The target is a DUF1311 domain-containing protein from a Betaproteobacteria bacterium.

Target sequence: MITTRCWTARLMRALWPLALLGSTAVSANPPRPFIAQTVEQRERFCIEEQRFSEPWIHWASANRALCASQSQSAAEITACLQTVRQQLDALHLEHRAIYLSQMRSLQPDHPVMQGILNRLHGHKQVASLALEADLKPAELAALSRENCLRQR

Starting minibinder: MTEEEYFEALEKVLGSTDPEAKKKRRFLYKMAAIAEIIHMLKGYIENLENSGDYDEEELKSLKRHLRRFERKYKELEEQ

Folding the sequences together gives this model.
Amino acid sequence: MITTRCWTARLMRALWPLALLGSTAVSANPPRPFIAQTVEQRERFCIEEQRFSEPWIHWASANRALCASQSQSAAEITACLQTVRQQLDALHLEHRAIYLSQMRSLQPDHPVMQGILNRLHGHKQVASLALEADLKPAELAALSRENCLRQR
Amino acid sequence: MTEEEYFEALEKVLGSTDPEAKKKRRFLYKMAAIAEIIHMLKGYIENLENSGDYDEEELKSLKRHLRRFERKYKELEEQ
Repeated sequence: MITTRCWTARLMRALWPLALLGSTAVSANPPRPFIAQTVEQRERFCIEEQRFSEPWIHWASANRALCASQSQSAAEITACLQTVRQQLDALHLEHRAIYLSQMRSLQPDHPVMQGILNRLHGHKQVASLALEADLKPAELAALSRENCLRQR
Repeated sequence: MTEEEYFEALEKVLGSTDPEAKKKRRFLYKMAAIAEIIHMLKGYIENLENSGDYDEEELKSLKRHLRRFERKYKELEEQ
């Protein structure tokens, strides 16, 4: 029975070979590679991507620390972090809207636009991790860079 | 604007509900957006040129976009 599903998002679009088959892609769409990159090009790209995410990492880590320092109980810490999470979500939506406004001259499917949107998602993911994990900003930045380097 | 200046300015206005802070934050987002677009365009252009198999009109268009965004960034920097 083939119904175990060879679904593709299409195919992820990303599935050239597809196959048709398409084995399942179980994760969110990966960053779209523009073209095969050398190791050096990938390293430069990931360093720059890390640098652009650092304000979000710093903001989230500072607010996590503030929640811990200002709260008298675990319940207060949790409520504080939930408020910061709500602020993060709102800031992300505002951030995304401004980026989209600057990219209006590009076609919606343009690789640069997709790359920017993937980067915005990555910034939010790293900031979210900073709220959830007791990690220093440098550790978060290193994790972001390592994840970038693993992807094509 | 330097990266340090960006971090310091953004930290002061992230999370604020003050109307002036929101205007500043949106301006900072705009500068950051244009900087990231420039970064991505440079990378994409470099990859196309290194591939040796590219559409010349696409490359010209990308370079025009890059110059336009670089000019825009410079203008915003001077505000």

All structures here are computed, as is every verdict on whether a change strengthens, weakens or maintains binding.

## Mutant 1

The binder first receives F7R + E36M + R68A. Its F7 rests on target P55, and R68 only grazes S105. E36, on the binder's second helix, lies against target F52, hydrogen-bonds to Y99 and forms a salt bridge with R119.

The combination is predicted to diminish binding, so the starting design remains the parent sequence. R7 reaches target H58, and A68 makes no lasting contact. M36 fits against F52, Y99 and I116 but gives up the polar bonds, a plausible part of the cost.

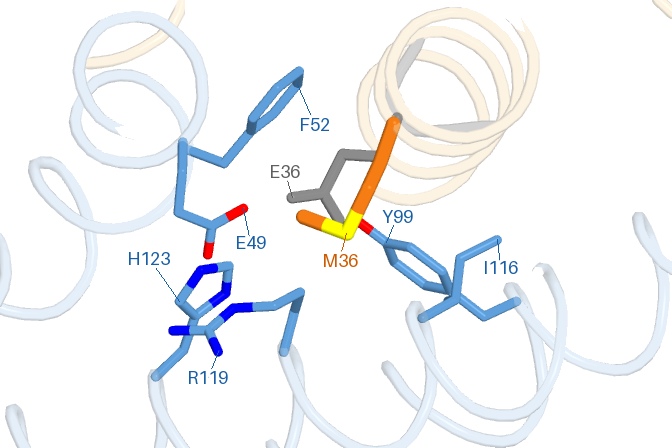
E36M near target F52, Y99 and R119, with the old side chain in gray, the new one in orange and target residues in blue. Each close-up shows one of several predicted models, with close polar atoms joined by dashes; the text counts only contacts that most of the models share.

## Mutant 2

Next comes E11P + I37D + Y44W + S51E. Binder E11 hydrogen-bonds to target H58, I37 nestles among Q102, M103 and I116, and Y44 covers F34, H110, P111 and V112. S51 has no consistent partner.

Predicted binding is sharply diminished. The mutant cannot be placed reliably on the target, so contacts offer no explanation. Proline may disrupt the first helix, and aspartate probably suits the greasy M103 and I116 poorly.

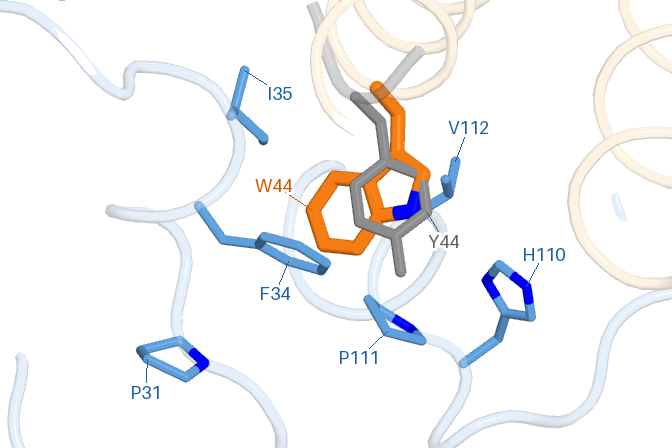
Y44W beside target F34, H110, P111 and V112.

## Mutant 3

F7Y + R26F alters the binder's ring on target P55 and replaces an arginine that pairs with target E94.

This pair is predicted to diminish binding. Y7 adds contact with target H58, and F26 settles on I98. The salt bridge disappears, however, as does binder E11's hydrogen bond to H58, and the added packing may not repay those losses.

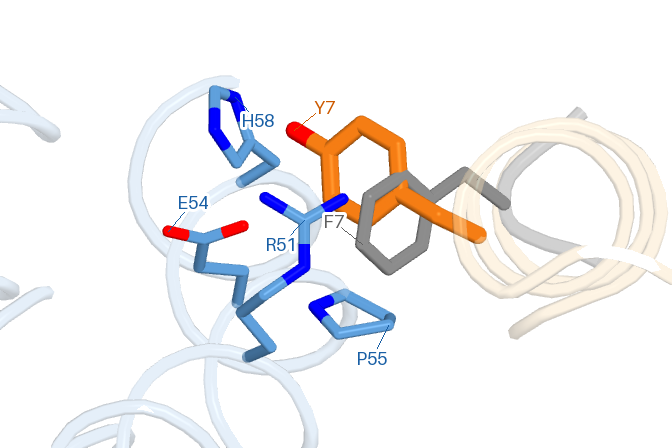
F7Y with target R51, E54, P55 and H58.

## Mutant 4

F7L + Y29L turns two binder aromatics into leucines. F7 touches target P55, while Y29 spans W56, E94, H95 and I98.

Together they are predicted to boost binding, and this mutant becomes the parent sequence. L7 keeps P55, while L29 lets go of W56. Farther away, binder Y44, N47 and F69 gain contacts with target P33, F34 and Q102, respectively. The local contacts do not explain the gain, though the binder may seat better overall.

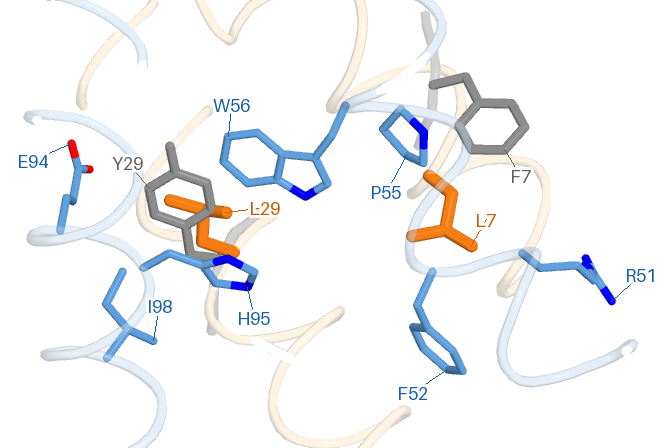
Y29L and F7L with target P55, W56, E94, H95 and I98.

## Mutant 5

L29F + E36H + M40Y runs along the second helix. Binder L29 touches target E94, H95 and I98. E36 hydrogen-bonds to Y99 and H123 but sits near the negatively charged E49, and M40 lies among F34, F45, G115, I116 and R119.

The trio is predicted to boost binding and is carried forward. F29 recovers target W56, H36 hydrogen-bonds to both E49 and Y99, and Y40 picks up V112. Turning a charge repulsion into a hydrogen bond is an appealing explanation, although the other new rings may share the credit.

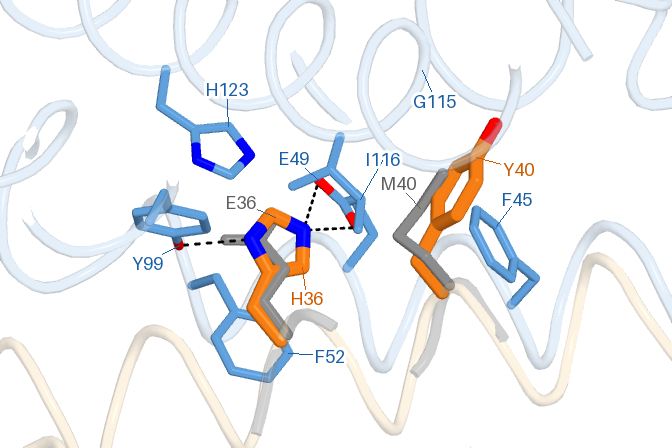
M40Y and E36H among target F45, E49, F52, Y99 and I116.

## Mutant 6

H36L + Y44P replaces the histidine linking target E49 and Y99, along with the tyrosine lying on target R32, F34, P111 and V112.

The prediction is diminished binding. L36 still fits against its neighbors, but its side chain cannot hydrogen-bond, and P44 hardly reaches the target. Binder H39 also loses its bond to E49. Lost polar bonds, a missing ring and a proline within a helix could all contribute.

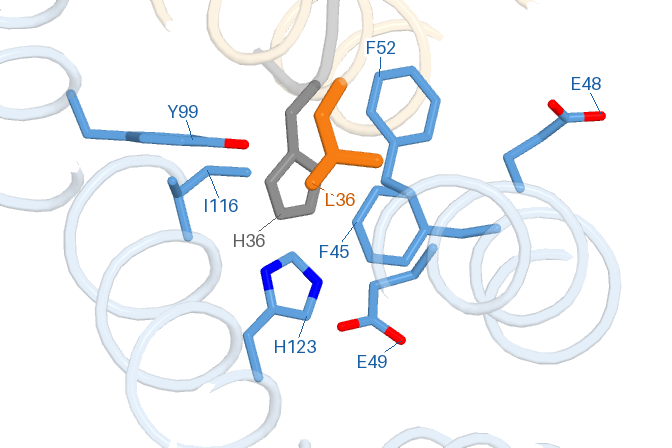
H36L surrounded by target F45, E49, F52 and Y99.

## Mutant 7

L14V + D53E makes conservative changes in the binder's loops. L14 leans on target W56 and W59, and D53 bonds through its backbone to R32.

Predicted binding is essentially unchanged, and the parent sequence stays. E53 keeps the backbone bond, which needs no particular side chain. The shorter V14 loses W56, but binder L10 picks it up, perhaps compensating.

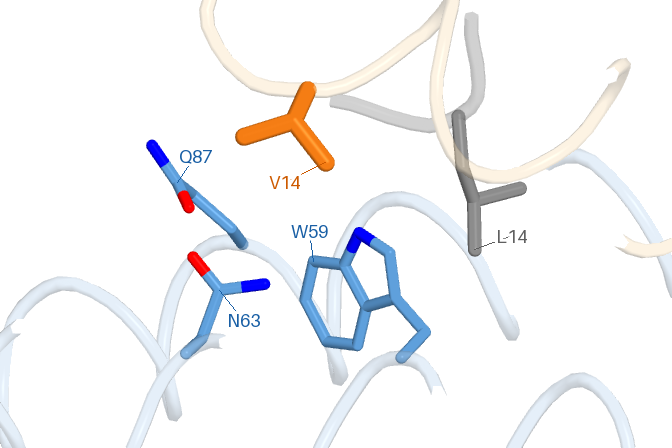
L14V near target W59, N63 and Q87, with the old binder overlaid on the new pose.

## Mutant 8

E3H + E11L removes two acids from the first helix. Binder E3 sits near another acid, target E48, while E11 touches P55 and hydrogen-bonds to H58.

These changes are predicted to boost binding, and both join the parent sequence. H3 lies against target R51 and hydrogen-bonds to E54, and L11 meets the rings of H58 and W59. The gain probably reflects less repulsion, better cover of an aromatic surface, or both.

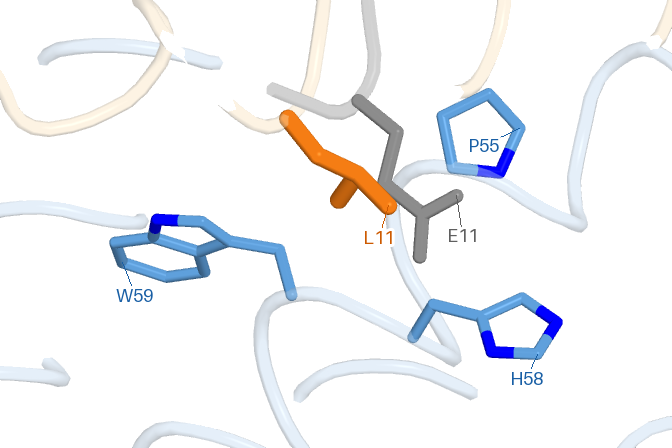
E11L next to target P55, H58 and W59.

## Mutant 9

F29D + Y40Q + N47D + L62S makes the binder more polar. F29 spans target W56, E94, H95 and I98, and Y40 fills the patch around F45 and I116. N47 bonds to the backbone of target I35 and A36, while L62 skims H110 and V112.

Binding is predicted to hold about steady, and the changes are not kept. The smaller residues at 29 and 40 cover less surface, but hydrogen bonds appear: D29 to target H95, Q40 to E49, D47 to the Q37 backbone and S62 to H110. These may offset the lost packing.

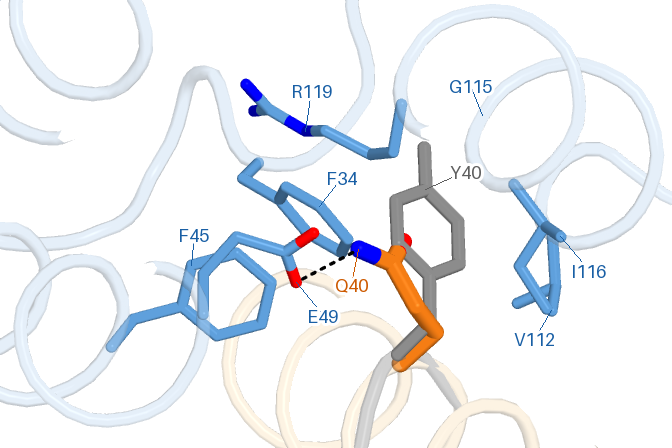
Y40Q with target F45, E49, V112 and I116.

## Mutant 10

In L14M + A32G + G43A + K72Q, the outgoing L14 touches target W56, W59 and L91. Binder A32 only brushes F52 and Y99, G43 does the same at F34, Q37 and F45, and K72 hydrogen-bonds to Q102.

Predicted binding gets a boost, making this the parent sequence. M14 lies across target P55, W56 and W59, and A43's methyl group meets F34 and F45. G32 and Q72 contact much what their predecessors did. Improved nonpolar fit is a likely reason, and alanine may also steady the helix at 43, but no change is tested alone.

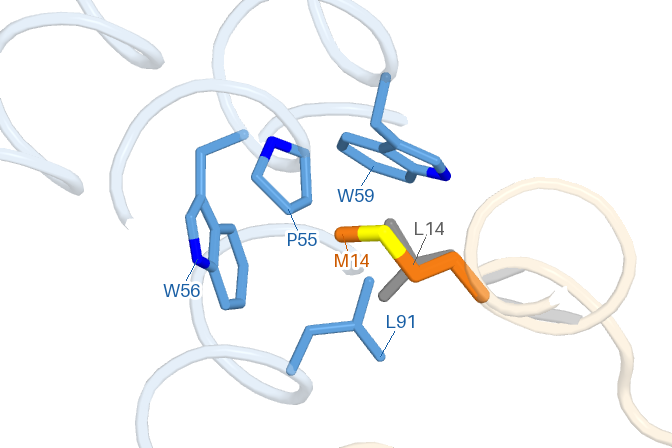
L14M against target P55, W56, W59 and L91.

## Mutant 11

M14R + F29L + H36N changes the methionine on target P55, W56 and W59, the phenylalanine reaching from W56 to I98, and the histidine bonded to E49 and Y99.

This set is predicted to diminish binding greatly. R14 retains only target W59, L29 loses W56, and N36 bonds to Y99 but not E49. The binder seems to loosen its hold on the tryptophan patch and the polar center at once.

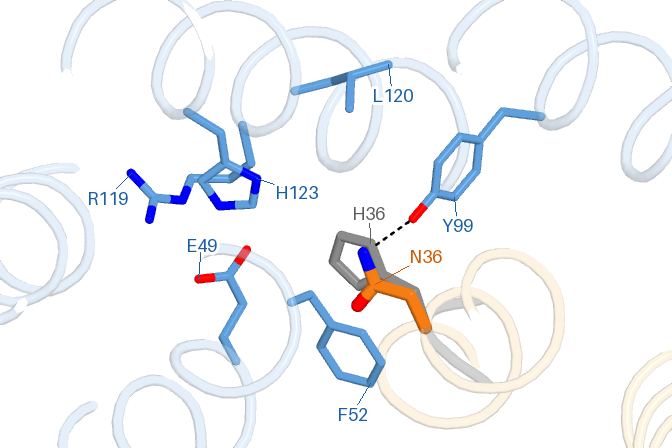
H36N near target E49, F52 and Y99.

## Mutant 12

The changes here are L7F + M14R + H36E + A43F. Binder L7 touches target E54 and P55, M14 covers the tryptophans, H36 links E49 and Y99, and A43 meets F34 and F45.

Modelled binding is diminished. F7 adds target H58 and F43 adds R44, but R14 makes only glancing contacts, and E36 puts a negative charge back beside E49. Those costs probably outweigh whatever the larger rings offer.

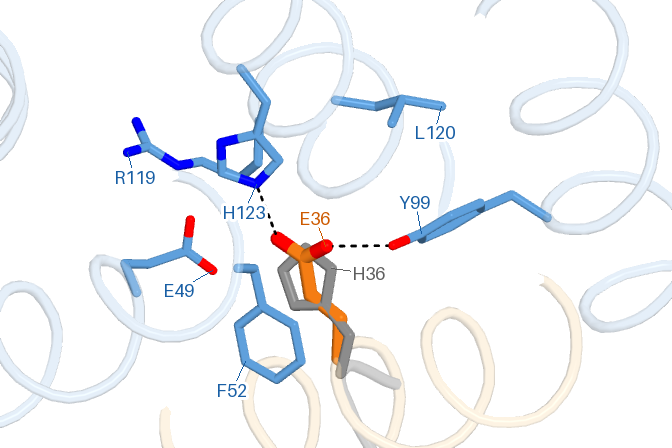
H36E with target E49, F52, Y99 and H123.

## Mutant 13

M14W + Y40Q + Y44F + R68L reaches across the interface. Binder M14 sits on target P55, W56 and W59, both tyrosines touch the surface around F34 and V112, and R68 hydrogen-bonds to S105.

The mutant is predicted to diminish binding. W14 extends to target L91 and H95, but binder F29 loses W56, suggesting crowding. Q40 bonds to E49 while giving up V112 and G115, F44 keeps most of its packing, and L68 loses S105. Because Y40Q also appears in the neutral mutant 9, it cannot simply take the blame.

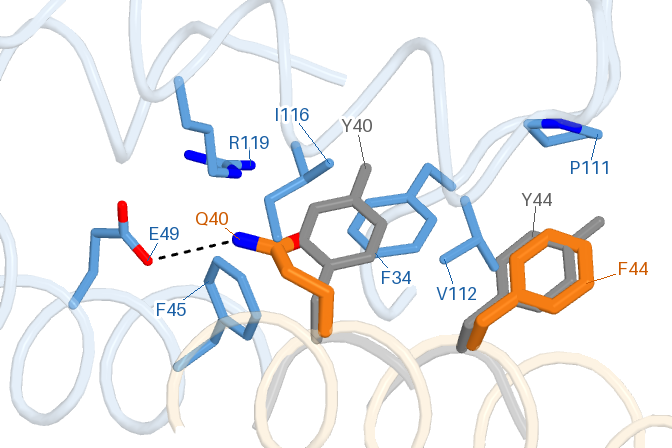
Y40Q and Y44F among target F34, F45, E49, P111 and V112.

## Mutant 14

H3E + L11E + R26E + H36K redistributes charge. Binder H3 bonds to target E54, L11 covers P55, H58 and W59, R26 lightly contacts E94 and I98, and H36 bonds to E49 and Y99.

Binding is predicted to diminish steeply. Salt bridges form from E3 to target R51 and from K36 to E49, yet E3 also lies near the acidic E48, and E26 near E94. E11 holds only H58, and K36 lacks the hydrogen bond to Y99. Repulsion and lost contacts apparently outweigh the new charge pairs.

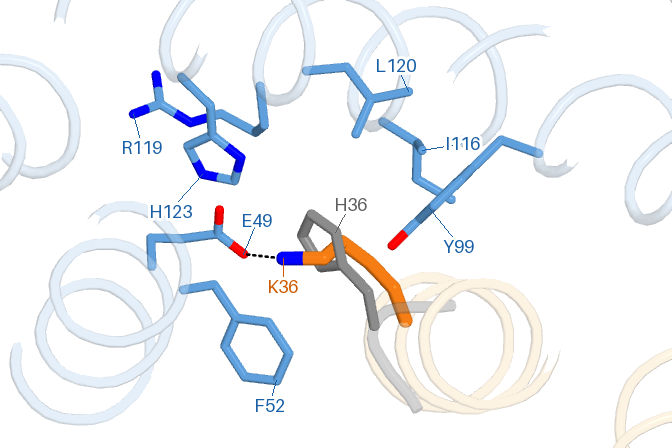
H36K beside target E49, F52, Y99 and I116.

## Mutant 15

I34H + Y44F swaps the binder isoleucine touching target Q102 and removes the hydroxyl from the ring on target P33, F34, P111 and V112.

Predicted binding stays about level, so the parent sequence stands. F44 keeps the same partners, suggesting that the ring matters more than its hydroxyl. H34 gains a hydrogen bond to Q102 as binder Q72 loses its own, possibly an even trade.

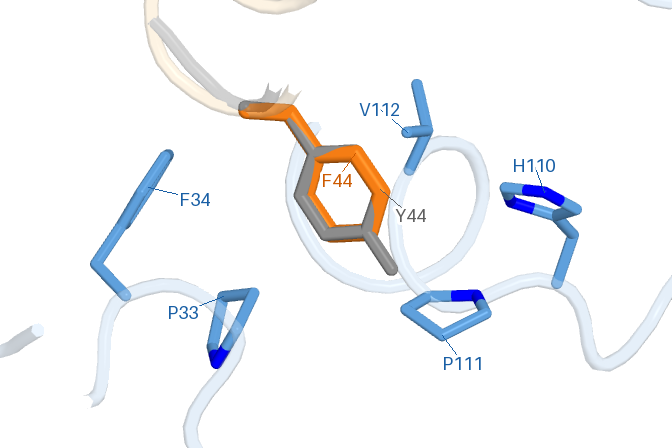
Y44F with target P33, F34, P111 and V112.

## Mutant 16

M14R + F29L revisits two binder residues that share target W56, this time leaving H36 in place.

The pair is predicted to diminish binding. Neither new side chain reaches W56, and binder L11 loses P55, H58 and W59. Since L29 is part of the gain in mutant 4, the charged R14 is the likelier culprit. The drop is smaller than in mutant 11, which differs only by H36N, pointing to a benefit from histidine in this background.

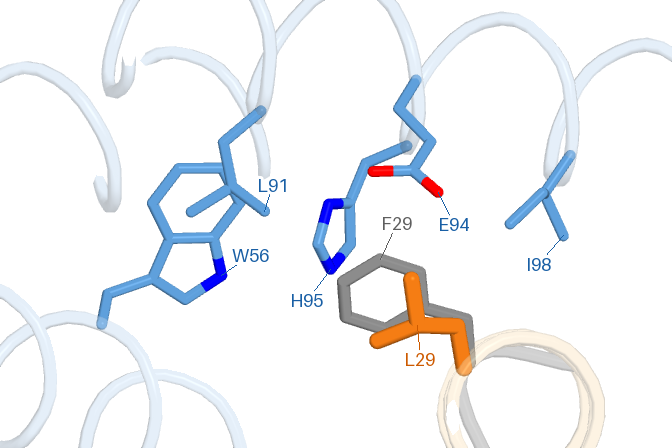
F29L near target W56, L91, E94, H95 and I98.

## Mutant 17

H3Y + A33E enlarges two binder residues. H3 touches target R51 and bonds to E54, while A33 sits against Y99.

The computed result is strongly diminished binding. The binder shifts, with Y3 reaching target W7 and E33 hydrogen-bonding to H95 and the Y99 backbone. Meanwhile, binder H36 loses its packing against E49, and Y40 loses V112. Glutamate may be too bulky for alanine's place, though the tyrosine could also drive the shift.

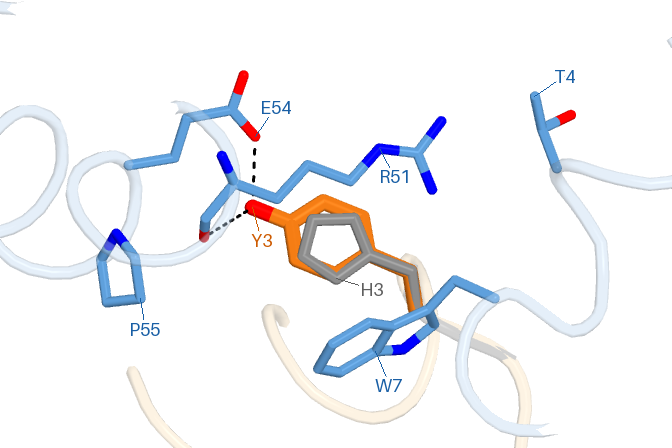
H3Y near target W7, R51 and E54, with the old binder overlaid on the new pose.

## The resulting design

The best design is mutant 10, predicted to bind far better than the starting sequence. It carries E3H + F7L + E11L + L14M + Y29F + A32G + E36H + M40Y + G43A + K72Q, and its interface is modelled with confidence.

Final sequence: MTHEEYLEALLKVMGSTDPEAKKKRRFLFKMGAIAHIIHYLKAYIENLENSGDYDEEELKSLKRHLRRFERQYKELEEQ

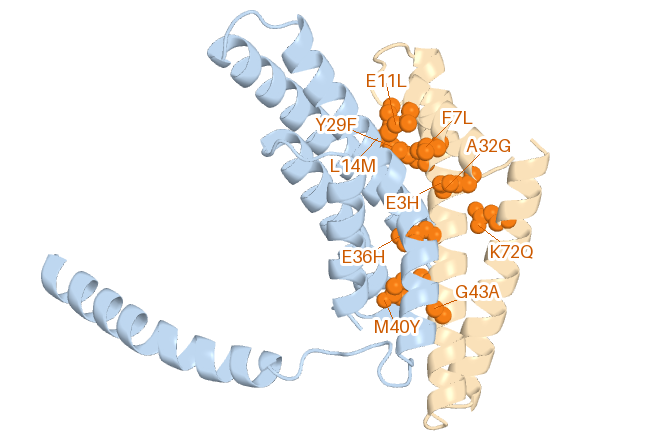
The final complex, with the target in pale blue, the binder in pale orange and side chains that differ from the start as orange spheres.

## What this target wants

The predictions favor an interface centered on the binder's second helix. The clearest preference is histidine at 36, which hydrogen-bonds to both target E49 and Y99. Around it, they favor nonpolar packing: binder F29 toward target W56 and I98, a small A33 against Y99, and I37 against M103 and I116. Binder Y40, A43 and either tyrosine or phenylalanine at 44 cover the surface around target F34, F45 and V112. Polar residues at 29 and 40 can break even when accompanied by new hydrogen bonds.

On the first helix and following loop, the predictions favor histidine at 3, leucines at 7 and 11 and methionine at 14, together covering target R51, E54, P55, W56, H58 and W59. At the edges, binder N47 bonds to the backbone of a target loop, and the third helix offers polar partners to Q102 and S105.

The predictions disfavor acids that face target E48, E49 or E94, arginine or tryptophan at binder position 14, acids at 33 or 37, and proline within the contacting helices. Most of these preferences are inferred from changes made together, so they are best treated as guides for this binding pose.